# Single-residue changes in a nanobody designed against an LCCL domain-containing protein

The target was an LCCL domain-containing protein from Spirochaetia.

Target sequence: MRIKWILPILSVVALAACGPKPIDVQCTDSVQKIKTMTEGKNEFAVKCPAGCGQGSIWGTDIYTTDSSICKAALHAGVIKQDGGKVSVELLPGQDSYEGSERNGVTTSSWPSYGSSFKVK

Starting nanobody, numbered sequentially along the chain: QVQLVESGGGSVQAGGSLRLSCAASGNTDSIFFTGWFRQAPGKEREGVAALDWLVRYTYYADSVKGRFTVSLDNAKNTVYLQMNSLKPEDTALYYCAAGTNNGSPGRLLPGAYDYWGQGTQVTVSA

Predicted structure:
Amino acid sequence: MRIKWILPILSVVALAACGPKPIDVQCTDSVQKIKTMTEGKNEFAVKCPAGCGQGSIWGTDIYTTDSSICKAALHAGVIKQDGGKVSVELLPGQDSYEGSERNGVTTSSWPSYGSSFKVK
Amino acid sequence: QVQLVESGGGSVQAGGSLRLSCAASGNTDSIFFTGWFRQAPGKEREGVAALDWLVRYTYYADSVKGRFTVSLDNAKNTVYLQMNSLKPEDTALYYCAAGTNNGSPGRLLPGAYDYWGQGTQVTVSA
Repeated sequence: MRIKWILPILSVVALAACGPKPIDVQCTDSVQKIKTMTEGKNEFAVKCPAGCGQGSIWGTDIYTTDSSICKAALHAGVIKQDGGKVSVELLPGQDSYEGSERNGVTTSSWPSYGSSFKVK
Repeated sequence: QVQLVESGGGSVQAGGSLRLSCAASGNTDSIFFTGWFRQAPGKEREGVAALDWLVRYTYYADSVKGRFTVSLDNAKNTVYLQMNSLKPEDTALYYCAAGTNNGSPGRLLPGAYDYWGQGTQVTVSA
């Protein structure tokens, strides 16, 4: 009567591609502290622990590379107090950095510095 | 402590090319930027090209833009200066330098640099 060919749906077990692992950082770690771990890339990811708000940061949206990455991510609104993955983009230095208060984080102003980053 | 060793200098006719190498050794994790400087007889040492190791940004003196290219082989801790379309005024002793303070100003200023190589001679004949 009816011949139904049921093709088995091959569930592609999408092995989550093991992309580059985020660099595990401490709350106060800067790009400069971890620079040997970035493999020379200008874009990389870090994993921020929960409860970061420690350390010094200079700038707004664009920060000096000696600023705490995770605190900058809080300031930029990329993470909350529960931490998480942060994408970092390295940039040339600027002649000045303007401090601000955002998302409960206060940053400082700074004049010229050799290199910068932003987070997303 | 960082040690820098230049190589690849020599003589070439105008319009020719040379590639300089600067091999860094020792505490190379402390390096934030490298620069190439040159000094002709009777002149002050001047910045030619520089490269940030962290952000991979490059800097050139106006006199060499479009002719010289600086690059880094991070696996070998070696910086290169590719010099094309060479002119007699490029004749100088060329030095590699390394800076370890990322807060220092100006990448083409000699005062930003803590370690220096011995220099390699480049001679460009008409």

All structures and binding effects described here were computed predictions, not measurements.

## 1. Y57E

Tyr57 in the binder's CDR2 loop, which rested against target Pro92, was changed to glutamate. The prediction was that Y57E probably impaired binding, so the starting design remained the baseline. The variant could not be placed reliably on the target. A charged carboxylate was likely a poor substitute for an aromatic face beside the nonpolar proline ring.

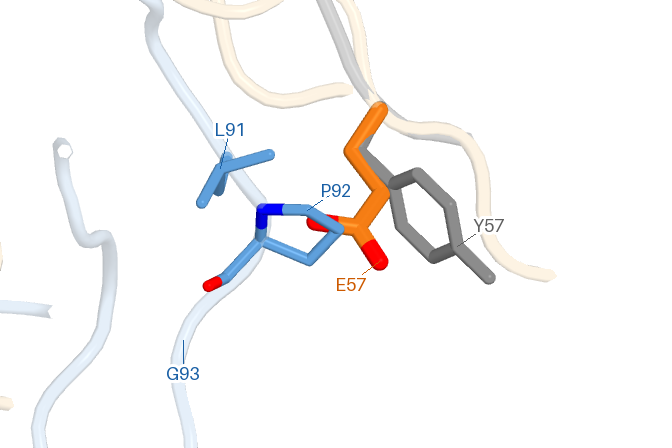
Y57E overlaid on the starting pose, with the old side chain in gray, the new one in orange and target Leu91, Pro92 and Gly93 in blue. Only one of the repeated predictions is pictured each time, with dashes for its possible hydrogen bonds; some don't hold up in repeat predictions, and the text doesn't count them.

## 2. S30T

Binder Ser30 in CDR1, which only grazed target Lys35, was changed to threonine. In the S30T variant, predicted recognition of the target was essentially unchanged, and the baseline was kept. Threonine made the same marginal contact, suggesting that its extra methyl group found little to engage at this edge of the interface.

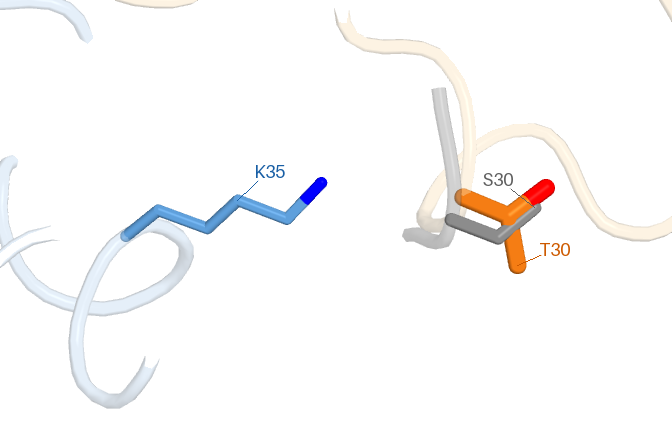
S30T beside target Lys35.

## 3. G103I

Binder Gly103 in CDR3, in faint contact with target Tyr113, was changed to isoleucine. Versus the baseline, G103I was predicted to bind far better, and it became the new baseline.

The Ile103 backbone formed a hydrogen bond to target Ser112. Elsewhere, binder Tyr57 gained contact with target Leu91, and binder Pro105 with target Gly93. Binder Phe32 and Leu54 lost their packing against target Lys35 and Leu90, respectively, and binder Asn102 lost its hydrogen bond to target Thr65. Because the new bond involved the main chain, the benefit may have come from replacing a flexible glycine and steadying the loop.

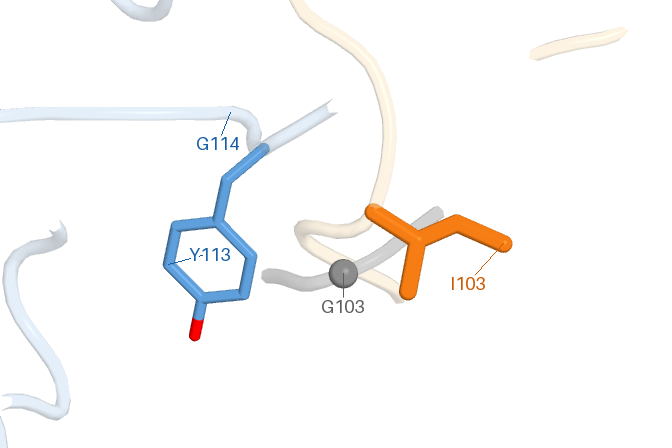
G103I beside target Tyr113 and Gly114.

## 4. P105L

Binder Pro105 in CDR3, which now lay against target Gly93, was changed to leucine. Introducing P105L produced a large decline in predicted binding, and proline was retained. No dependable model of the complex emerged. The proline ring restricts the backbone and may have held CDR3 in shape, whereas leucine would both relax that restraint and need more room.

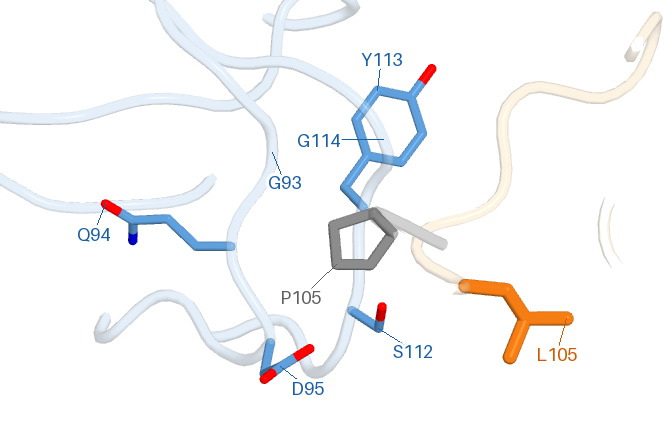
P105L overlaid on the baseline pose, near target Gly93 to Asp95 and Ser112 to Gly114.

## 5. D29G

Binder Asp29 in CDR1, whose backbone hydrogen-bonded to target Lys35, was changed to glycine. By prediction, D29G probably made no appreciable difference to binding, and it was not adopted. Gly29 kept the same backbone bond. The aspartate side chain therefore appeared to contribute little, despite the opposite charge of the lysine.

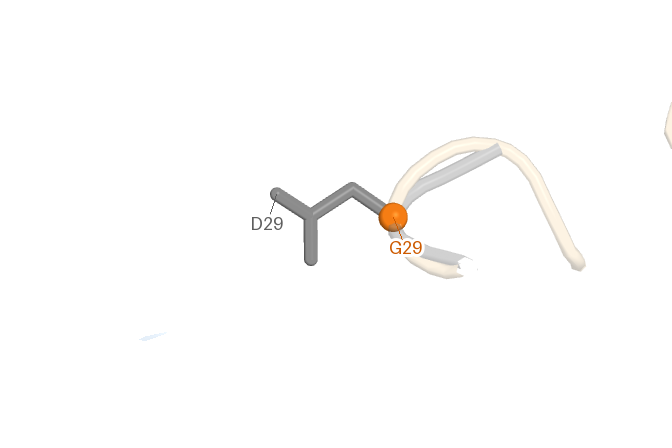
D29G, with no target residue close enough to be drawn.

## 6. Y57P

Binder Tyr57, now packed against target Leu91 and Pro92, was changed to proline. In the Y57P variant, modelled recognition of the target was far poorer, and the baseline stood. The binding orientation was uncertain. Proline lacks the reach and broad face of tyrosine, and its constrained backbone may also have distorted CDR2.

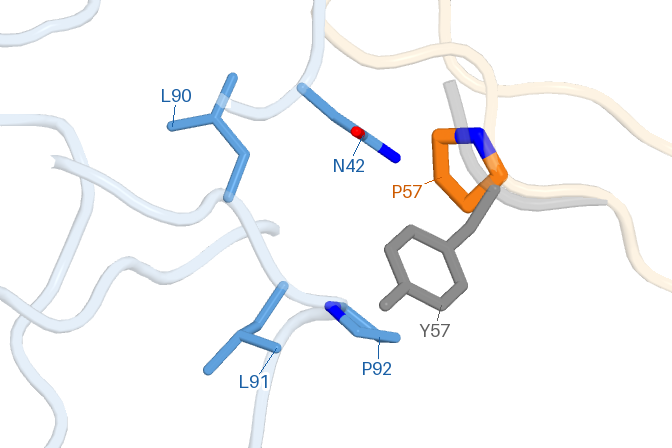
Y57P overlaid on the baseline pose, near target Asn42 and Leu90 to Pro92.

## 7. Y59A

Binder Tyr59 in CDR2, which lightly brushed target Pro92, was changed to alanine. Versus the baseline, Y59A was computed to bind worse and was set aside. Ala59 made no consistent contact with the target. The loss of so faint a contact did not readily explain the result, although the ring may have helped support neighbouring binder residues.

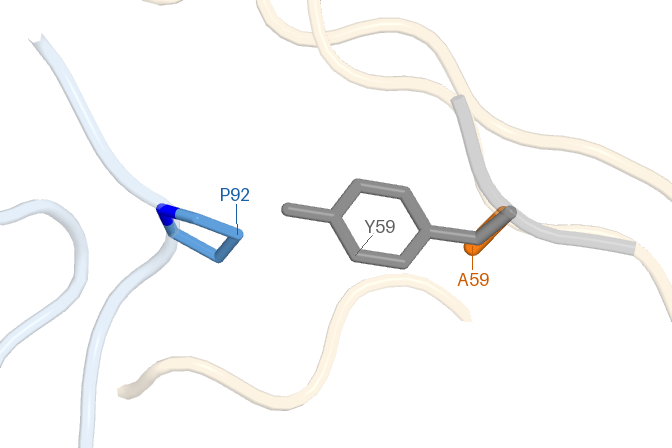
Y59A beside target Pro92.

## 8. Y57K

Lysine replaced binder Tyr57, the CDR2 residue lying against target Leu91 and Pro92. Introducing Y57K brought a steep fall in predicted binding, so tyrosine stayed. The variant had no well-defined position on the target. Although lysine has a long aliphatic segment, its flexible chain and charged tip probably suited this nonpolar patch less than a rigid ring did.

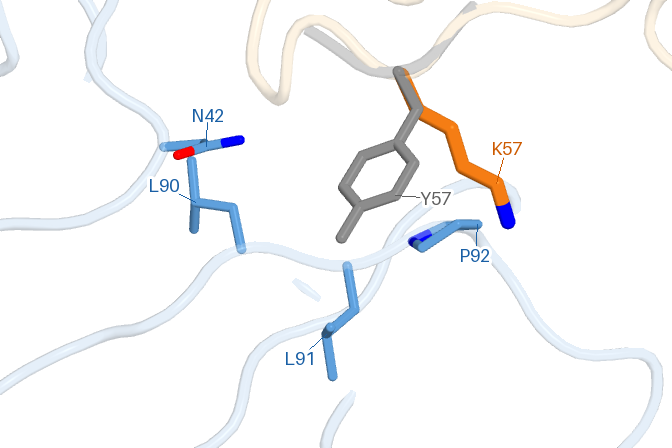
Y57K overlaid on the baseline pose, near target Asn42 and Leu90 to Pro92.

## 9. I103N

Binder Ile103 in CDR3, hydrogen-bonded through its backbone to target Ser112, was changed to asparagine. I103N was expected to make little or no difference to binding, and the baseline kept isoleucine.

Asn103 preserved the backbone bond. Binder Tyr57 gained a hydrogen bond to the backbone of target Leu90 and binder Pro105 gained contact with target Gln94, while binder Asn102 lost its bond to target Gln32. The similar performance of a polar and a nonpolar residue suggested that the advantage over glycine lay in backbone conformation more than in hydrophobic packing.

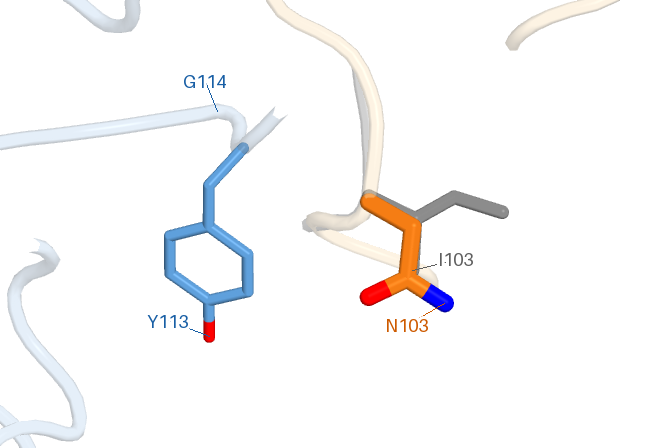
I103N beside target Tyr113 and Gly114.

## 10. S104T

Binder Ser104 in CDR3, which skimmed target Ser112, Tyr113 and Gly114, was changed to threonine. In the S104T variant, predicted recognition was much poorer, and the change was dropped.

Thr104 remained in light contact with target Ser112 and Gly114. Binder Arg107 no longer packed against target Gly114, and target Gln32 lost its hydrogen bond with binder Asn102 while gaining contact with binder Leu54. Branching close to the backbone may have displaced the loop, although these modest shifts did not fully account for so large an effect.

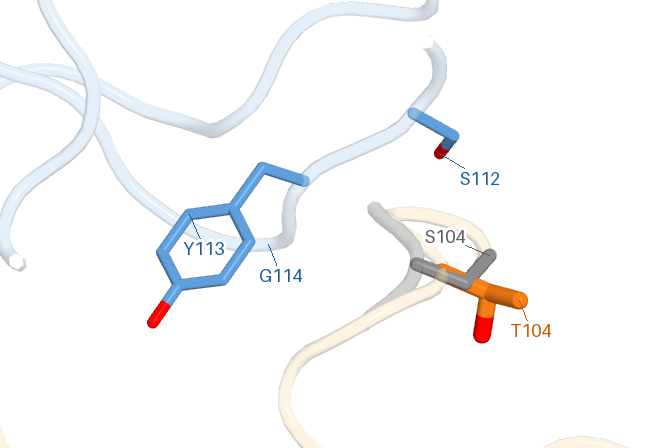
S104T beside target Ser112, Tyr113 and Gly114.

## 11. N102T

Binder Asn102 in CDR3 was changed to threonine. The asparagine had hydrogen-bonded to target Gln32 and Ser115, packed against target Tyr113 and Gly114, and shared a backbone-to-backbone hydrogen bond with that glycine. Versus the baseline, N102T was predicted to bind far worse and was not kept. No reliable bound arrangement was found. Threonine is also polar, but its shorter, branched side chain probably could not reproduce the hydrogen-bonding geometry of the amide.

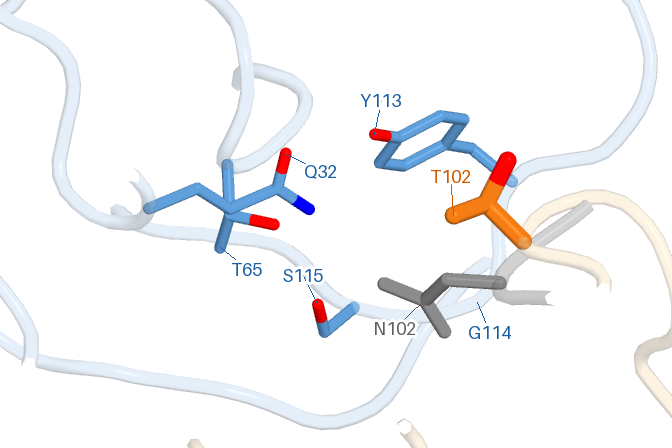
N102T among target Gln32, Thr65 and Tyr113 to Ser115.

## 12. R56H

Binder Arg56 in CDR2, which leaned on Gly40 in a target loop, was changed to histidine. Introducing R56H gave an improvement in predicted binding, and the design carrying both G103I and R56H became the baseline.

His56 hydrogen-bonded to the backbone of target Gly40 and packed against both that residue and target Asn42. Binder Tyr57 gained a hydrogen bond to the backbone of target Leu90. Target Gln32 exchanged its bond with binder Asn102 for contact with binder Leu54. The compact imidazole, able to pack and hydrogen-bond at short range, likely fitted this loop better than the long, mobile arginine.

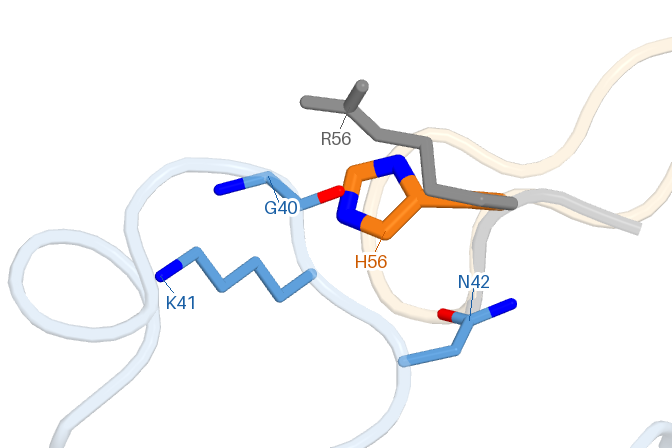
R56H beside target Gly40, Lys41 and Asn42.

## 13. N102T with His56 present

Binder Asn102 was again changed to threonine. In this baseline it contacted target Tyr113 and Gly114 and hydrogen-bonded to target Ser115 and the Gly114 backbone. The prediction was that N102T probably impaired binding severely, and asparagine was retained. Once more, the complex could not be modelled with confidence. Since the bond to target Gln32 was already absent, the value of asparagine seemed to lie in its fit along target Tyr113 to Ser115.

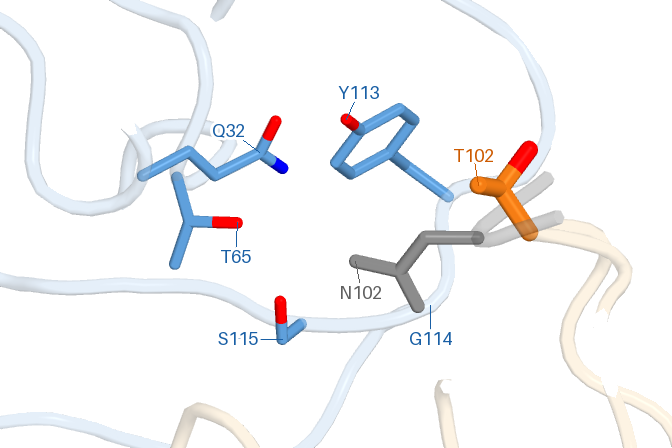
N102T among target Gln32, Thr65, Tyr113, Gly114 and Ser115.

## 14. S104P

Binder Ser104, in marginal contact with target Ser112 to Gly114, was changed to proline. In the S104P variant, computed recognition of the target was far poorer, leaving the baseline unchanged.

Pro104 packed against target Ser112, and binder Asn102 regained its bond to target Gln32. However, binder Ile103 lost its backbone bond to target Ser112, and binder Arg107 lost its packing against target Gly114. Threonine at position 104 had also cost that arginine contact, suggesting that the small, unbranched serine allowed its CDR3 neighbours to settle against the target.

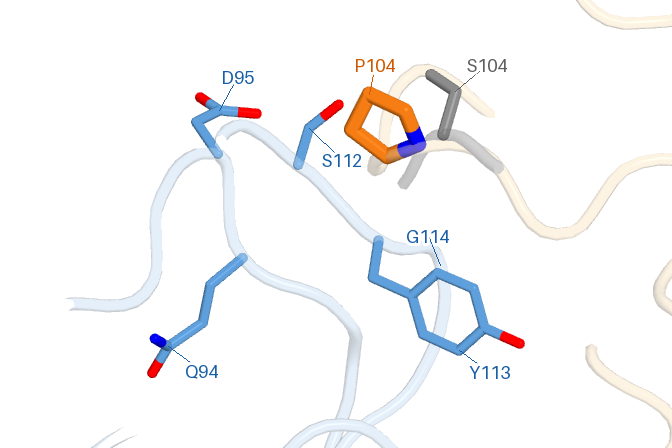
S104P near target Gln94, Asp95 and Ser112 to Gly114.

## 15. Y57I

Binder Tyr57, which now hydrogen-bonded to the backbone of target Leu90 as well as contacting target Leu91 and Pro92, was changed to isoleucine. Versus the baseline, Y57I was predicted to bind much worse and was discarded. Its placement was too uncertain to assign contacts. Hydrophobicity alone appeared insufficient, as isoleucine offers neither a flat ring nor a hydroxyl group.

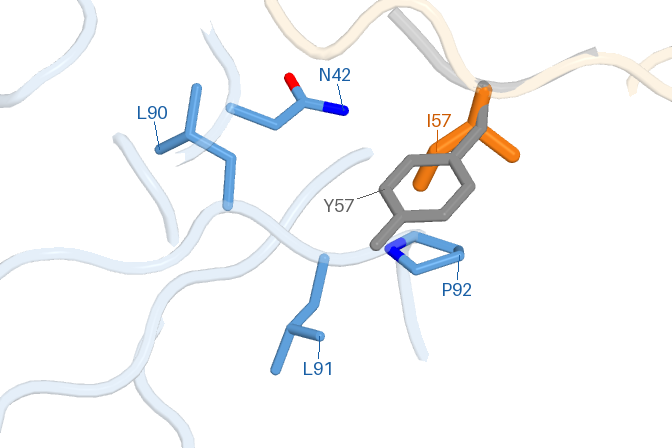
Y57I overlaid on the baseline pose, near target Asn42 and Leu90 to Pro92.

## 16. Y57R

Arginine replaced binder Tyr57, which engaged the target strand from Leu90 to Pro92. Introducing Y57R led to a large drop in expected binding, and the baseline held. Modelling gave no trustworthy pose. Arginine has a planar group that donates hydrogen bonds, but its charge and long, flexible linker probably made it a poor mimic of tyrosine here.

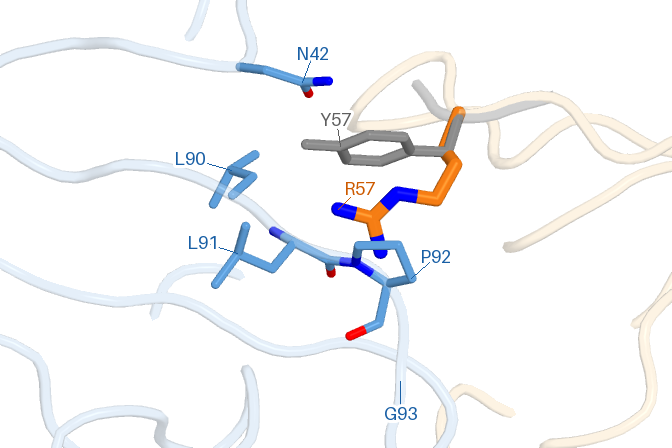
Y57R overlaid on the baseline pose, near target Asn42 and Leu90 to Gly93.

## 17. Y57L

Binder Tyr57, with the same hydrogen bond and packing along target Leu90 to Pro92, was changed to leucine. By prediction, Y57L probably weakened binding greatly, and it was not carried forward. The variant found no convincing position on the target. Leucine branches farther from the backbone than isoleucine yet also fared badly, pointing to the loss of tyrosine's ring, hydroxyl or both as the likely shared cause.

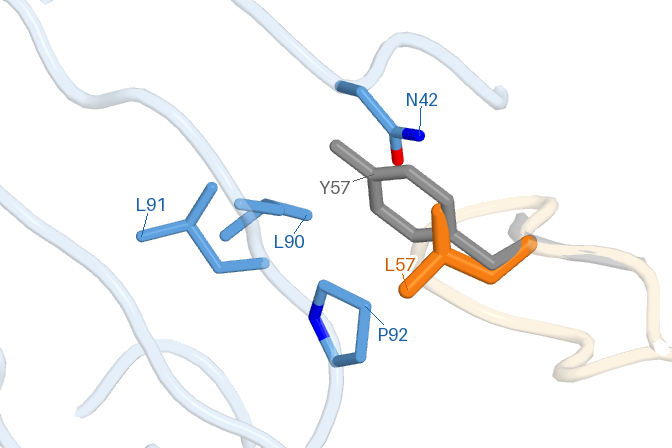
Y57L overlaid on the baseline pose, near target Asn42 and Leu90 to Pro92.

## 18. V55N

Binder Val55 in CDR2 was changed to asparagine. The valine had nestled against the target strand residues Leu90, Leu91 and Ser115, with its backbone hydrogen-bonded to target Asn42. In the V55N variant, predicted recognition was far poorer, and valine was kept. The new contacts could not be established. Placing an amide against the leucines would probably have stripped it of water without supplying adequate hydrogen-bond partners.

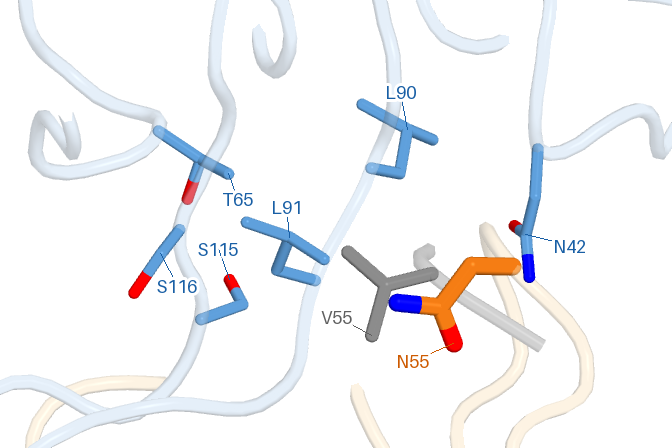
V55N overlaid on the baseline pose, near target Asn42, Thr65, Leu90, Leu91, Ser115 and Ser116.

## Resulting design and target preferences

The best design carried G103I and R56H. It was predicted to bind far better than the starting nanobody, with moderate confidence in the modelled interface.

Final sequence: QVQLVESGGGSVQAGGSLRLSCAASGNTDSIFFTGWFRQAPGKEREGVAALDWLVHYTYYADSVKGRFTVSLDNAKNTVYLQMNSLKPEDTALYYCAAGTNNISPGRLLPGAYDYWGQGTQVTVSA

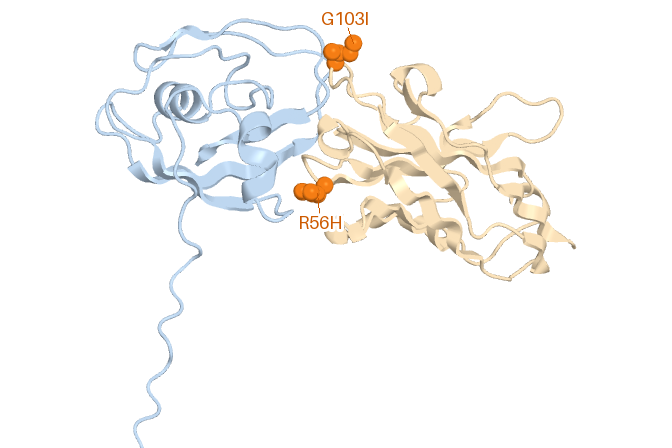
The whole final complex, with the target in pale blue, the binder in pale orange and the side chains changed by R56H and G103I as orange spheres.

The modelled interface rested mainly on CDR2 and CDR3. In CDR2, the predictions favored a small nonpolar valine at position 55 against target Leu90 and Leu91, a compact hydrogen-bonding histidine at 56 beside target Gly40 and Asn42, and tyrosine at 57 along target Leu90 to Pro92. Tyrosine was also preferred to alanine at 59. Binder Leu54 packed against the target helix and Thr65 but was never varied.

In CDR3, the predictions favored the asparagine amide at 102 against target Tyr113 to Ser115, followed at 103 by a residue that supported the backbone bond to target Ser112, for which isoleucine and asparagine served about equally. A small serine at 104 and a rigid proline at 105 appeared to maintain the loop's fit. CDR1 positions 29 and 30 tolerated the changes tried without predicted gain.

For this site, the predictions favored avoiding charged, aliphatic or proline replacements at binder position 57, a polar amide at 55, glycine at 103, threonine at 102 or 104, proline at 104 and leucine at 105.